# Substitutions in a Nanobody Against an FKBP-Type Isomerase

The target was an FKBP-type peptidyl-prolyl cis-trans isomerase from Pseudoalteromonas.

Target sequence: MVINQRIMLADGSVIADSYKAGMPEVFALAEAIEGLREGILLMTVGSRYEFVIPPELAWGRKGNGGKIGANAVLHFDVRLIRLA

Starting nanobody, numbered sequentially: QVQLVESGGGSVQAGGSLRLSCAASGSTRSIYIVGWFRQAPGKEREGVAALLKSKRILYYADSVKGRFTVSLDNAKNTVYLQMNSLKPEDTALYYCAAALRLPRHLFSEKNYDYWGQGTQVTVSA

All structures and effects described here were predicted by computation, and none was tested by experiment.

## CDR3 and CDR2 around target L42

The first mutant combined H105L and L106M in the nanobody's CDR3. H105 had rested on target T44, while L106 lay against target L42 and shared a backbone hydrogen bond with it. Computed binding went down, and the starting design remained the baseline. The model could not place the mutant reliably, so contacts offered no explanation.

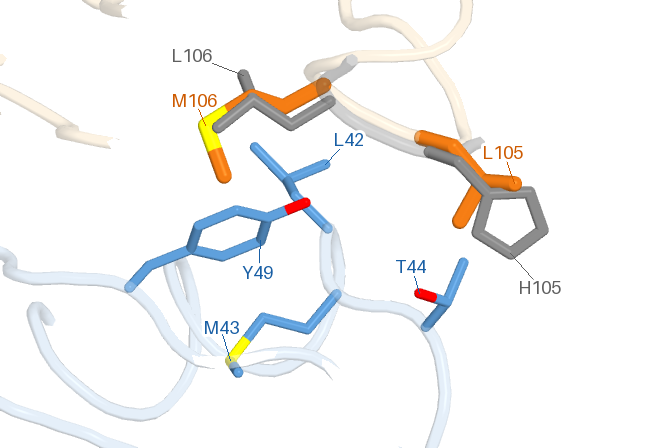
H105L and L106M near target L42, T44 and Y49, with old side chains gray, new ones orange and target residues blue. Dashes in these pictures mark polar contacts in a single prediction; the discussion ignores those that don't recur across predictions.

L58D and L102I altered two leucines: L58 in CDR2 touched target V52 and paired with its backbone, and L102 touched target L42. The predicted effect was strongly negative. No dependable complex emerged, though a carboxylate would plausibly be costly beside a nonpolar valine.

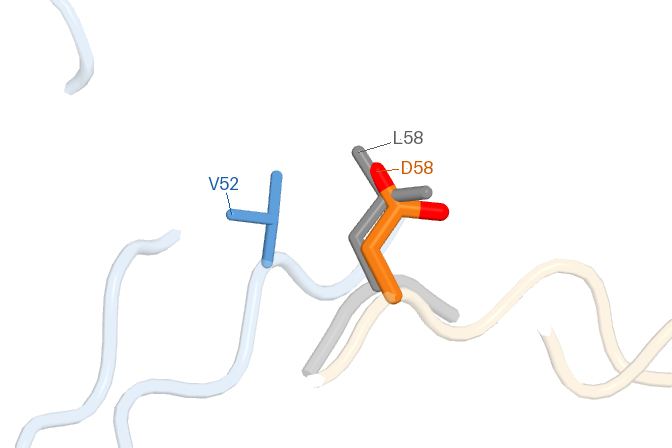
L58D beside target V52.

Y59F came with L102P. Y59 had lain across target G39, L42 and F51, and L102 against target L42. This mutant was more likely to bind, by the model, and became the baseline. F59 kept the same partners, and although P102 had no lasting contact, neighboring P103 now met target L42. The nonpolar patch may prefer a ring without a hydroxyl, or proline may have reshaped the loop.

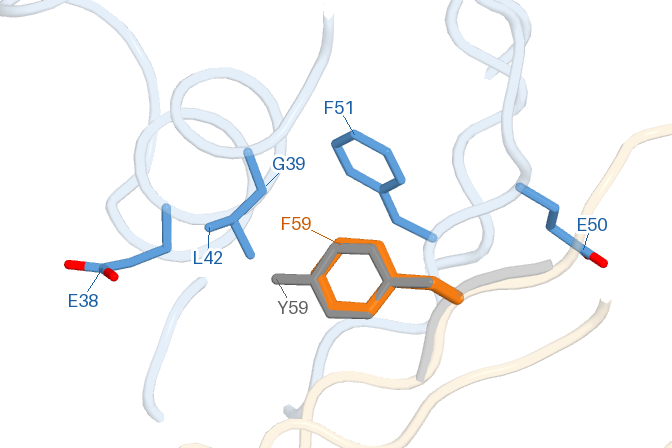
Y59F among target G39, L42 and F51.

Y32L and H105D replaced a CDR1 tyrosine that grazed target E38 and the histidine on target T44. The pair was predicted to be helpful and was carried forward. D105 formed hydrogen bonds to the backbone and side chain of target T44 and to target Y49, suggesting that a compact acceptor suited these donors. L32 made no consistent contact but may have contributed, since adjacent I33 now reached target L42. L106 lost its contact with target Y49.

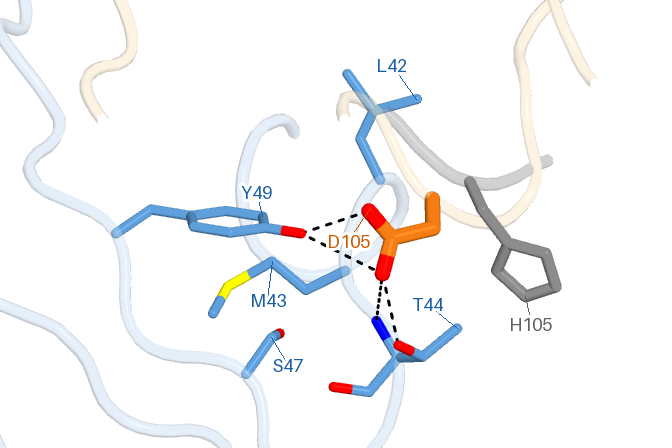
H105D near target T44, S47 and Y49.

L106W and F107L changed the residues lying on target L42 and Y49, respectively. Computed binding fell sharply. The model found no convincing arrangement; tryptophan may have been too bulky, or the aromatic pairing with target Y49 may have been missed.

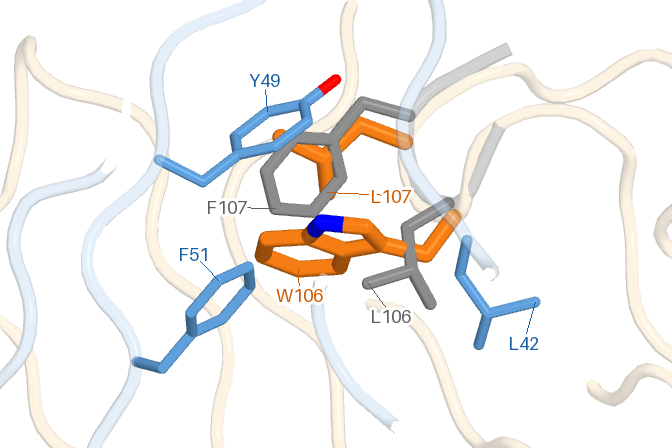
L106W and F107L near target L42, Y49 and F51.

## CDR2 against the target helix

K53P, at a position without stable target contact, accompanied F59Y, on the ring covering target G39, L42 and F51. The mutant was much less likely to bind, by the model. Y59 retained those neighbors, but D105 lost its hydrogen bond to the backbone of target T44. Either the hydroxyl or the proline might have shifted the nanobody.

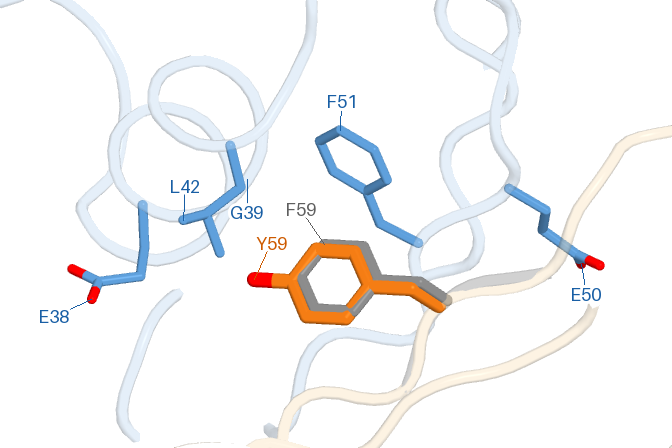
F59Y beside target G39, L42 and F51.

F59Y was also paired with K55F. K55 had formed a salt bridge with target E34 and leaned on target L57. The substitutions were expected to reduce affinity greatly. No trustworthy structure resulted, but phenylalanine cannot supply the charge for that bridge, a possible cost.

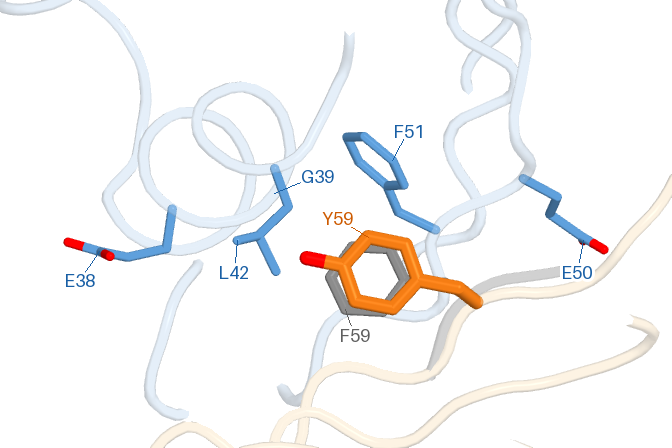
F59Y with target E38, G39, L42 and F51.

## Contacts at target V52, T44 and Y49

L58P and D105P put prolines at the residue paired with target V52 and the one bonded to target T44 and Y49. They were predicted to be very harmful. The binding geometry was uncertain, but proline lacks both a backbone NH and a side-chain acceptor, so hydrogen bonds may have suffered at both sites.

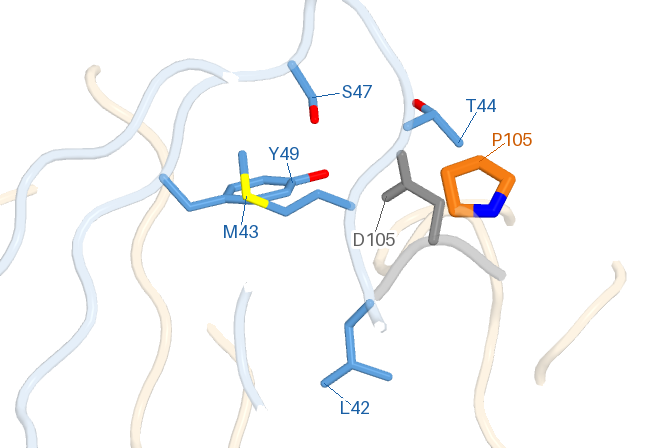
D105P near target T44 and Y49.

In the P103N and F107V mutant, the original side chains had touched target L42 and Y49, respectively. Computed binding dropped steeply. Without a reliable complex, loss of nonpolar contact or loop rigidity was only a conjecture.

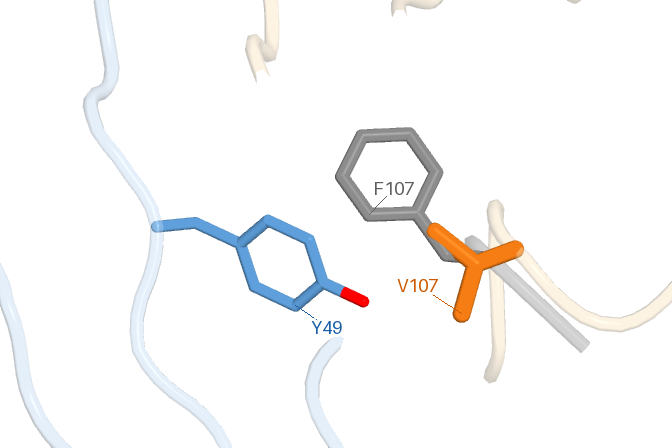
F107V beside target Y49.

L58K and F107L exchanged the leucine on target V52 and the ring on target Y49. The predicted effect was large and negative. K58 preserved the backbone hydrogen bond but no longer nestled against the valine. L107 still touched target Y49, as D105 now did too. Backbone pairing alone may have been insufficient, or leucine a poor substitute for a ring.

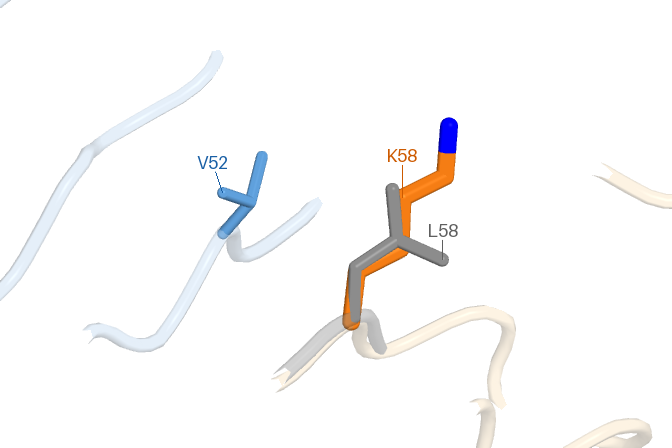
L58K beside target V52.

P103W and D105Y introduced aromatics where proline met target L42 and aspartate bonded to target T44 and Y49. The model rated binding far less likely. W103 only brushed target L42, and I33 lost contact with it. Y105 lay on target T44 without the hydrogen bonds, suggesting that bulk could not replace a close polar fit.

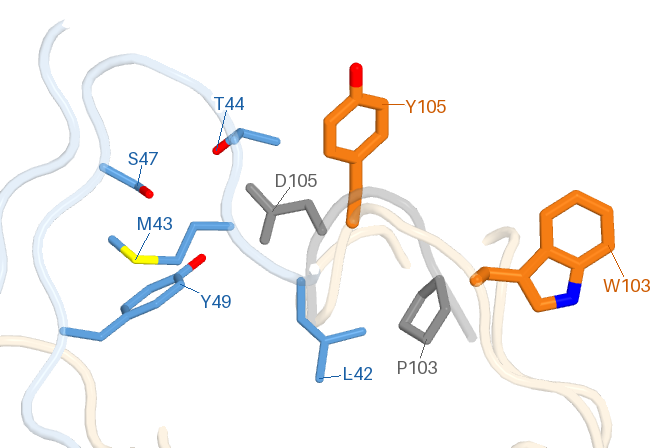
P103W and D105Y near target L42, T44 and Y49.

## Charged and nonpolar positions across the loops

K55R, at the lysine contacting target E34 and L57, was combined with F59Y over target G39, L42 and F51. A large reduction in affinity was predicted. R55 bridged to both target E34 and E38, and the nonpolar contacts persisted, but D105 lost its bond to the backbone of target T44. The same loss had followed K53P with F59Y, which cast suspicion on the hydroxyl without isolating it.

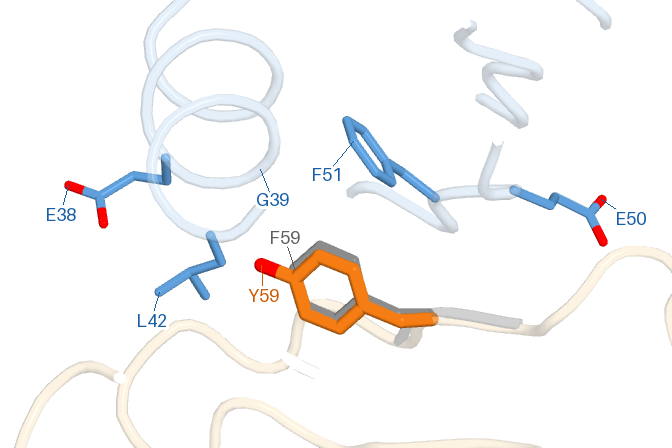
F59Y against target G39, L42 and F51.

A99I changed a residue with no regular target partner, while D105H restored histidine at the site bonded to target T44 and Y49. Computed binding went down. I99 gained no partner, and H105 merely rested on target T44, so the missing hydrogen bonds were a likely cause.

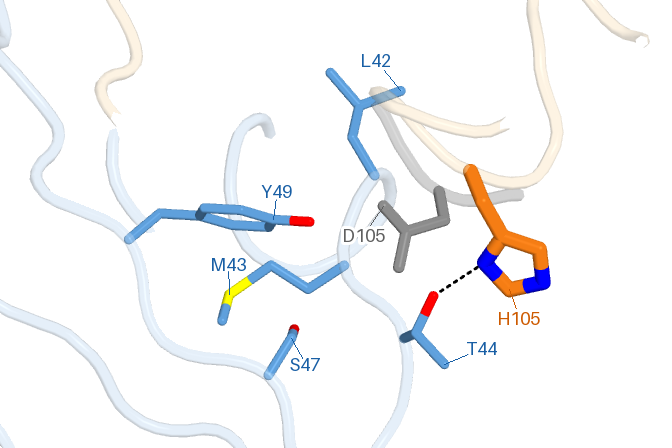
D105H near target T44, S47 and Y49.

I57L and F107L were tested together. Nanobody I57 had touched target G35 and L57, and F107 target Y49. This pair was predicted to be markedly harmful. The contacts did not explain why: those at both positions survived, the leucine at 57 also reached target I53, and D105 settled against target Y49.

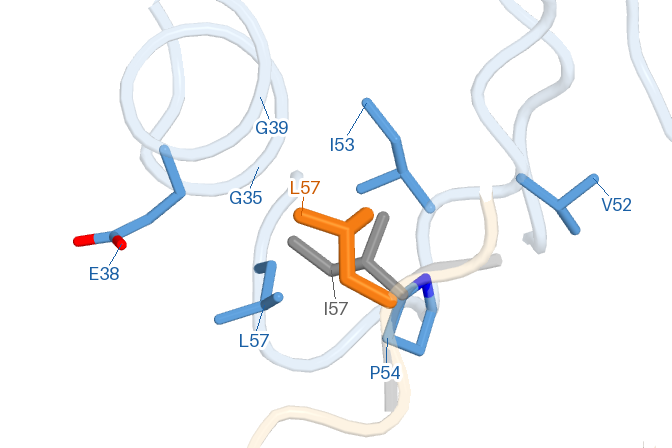
Nanobody I57L among target G35, I53 and L57.

I31L altered a CDR1 residue lacking persistent contact, and K55I replaced the lysine at target E34 and L57. Affinity was expected to fall substantially. The mutant could not be positioned with confidence, though removing the charge opposite target E34 may have contributed.

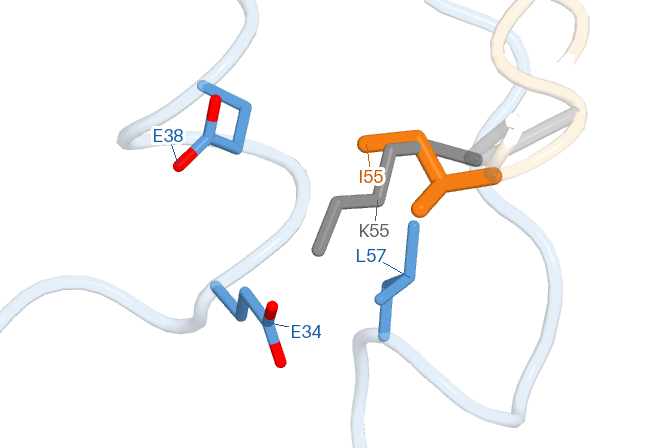
K55I near target E34, E38 and L57.

A99V was joined by R104E. A99 had no stable contact, and R104 only skimmed target L41 through T44. Computed binding went up, and the mutant became the baseline. Neither new residue engaged the target more than its predecessor, but D105 and L106 now pressed against target Y49. An indirect adjustment of CDR3 by either substitution was plausible.

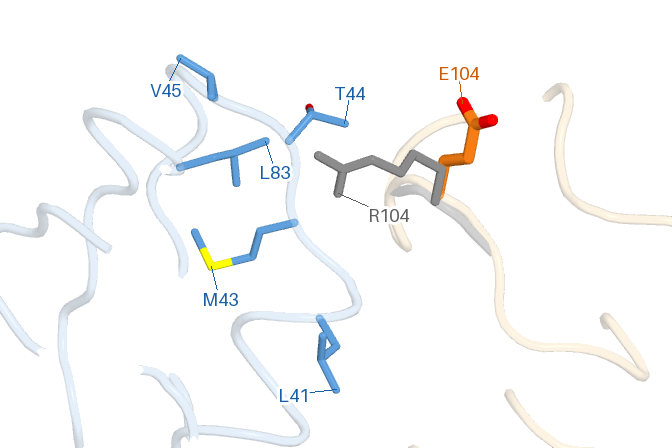
R104E near target L41, M43 and T44.

L58P and F107L replaced the backbone partner of target V52 and the ring against target Y49. The predicted effect was severely negative. No credible binding mode was found; proline may have disrupted strand pairing, and leucine removed an aromatic surface.

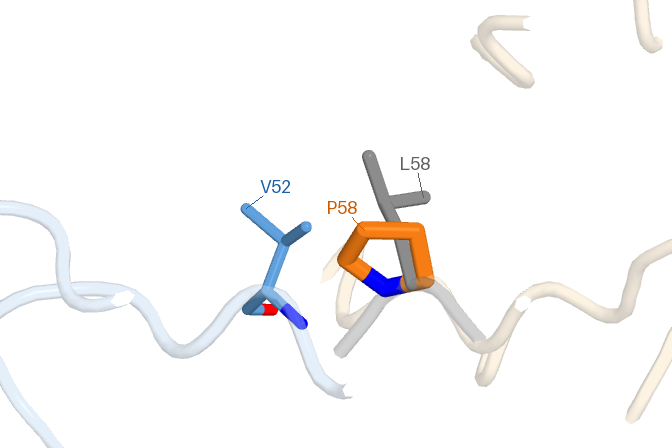
L58P beside target V52, with the mutant superimposed on the baseline's pose.

## What the target wants from a binder

The best design carried Y32L, Y59F, A99V, L102P, R104E and H105D. By the model, it was far more likely to bind than the starting nanobody, and its interface was predicted with confidence.

Final sequence: QVQLVESGGGSVQAGGSLRLSCAASGSTRSILIVGWFRQAPGKEREGVAALLKSKRILFYADSVKGRFTVSLDNAKNTVYLQMNSLKPEDTALYYCAAVLRPPEDLFSEKNYDYWGQGTQVTVSA

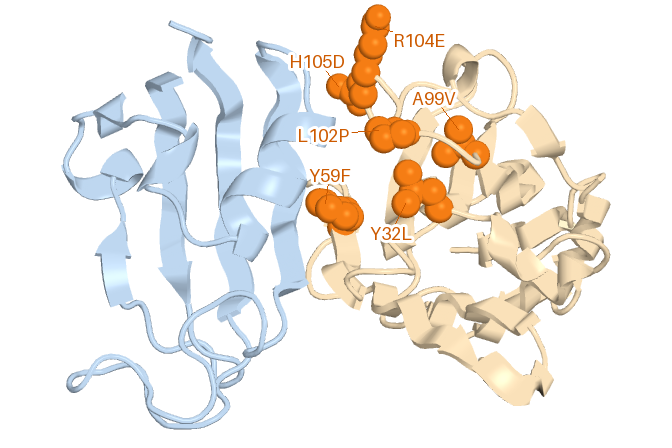
The final complex, with the target pale blue, the nanobody pale orange and side chains that differ from the start as orange spheres.

The predictions favored nonpolar cover for target L42, supplied by I33, F59, P103 and L106, together with backbone hydrogen bonds from L58, Y60 and L106 to target V52, E50 and L42, respectively. They also favored a small acceptor, aspartate, at 105 facing target T44 and Y49, an aromatic ring at 107 against target Y49, and lysine at 55 opposite target E34.

Mutants fared worse when they had charge or proline at 58, tyrosine at 59, aliphatic residues at 107, or replacements for K55, P103 or D105. Because substitutions came in pairs, each individual preference remains an inference. Extra contacts alone did not ensure better predicted binding.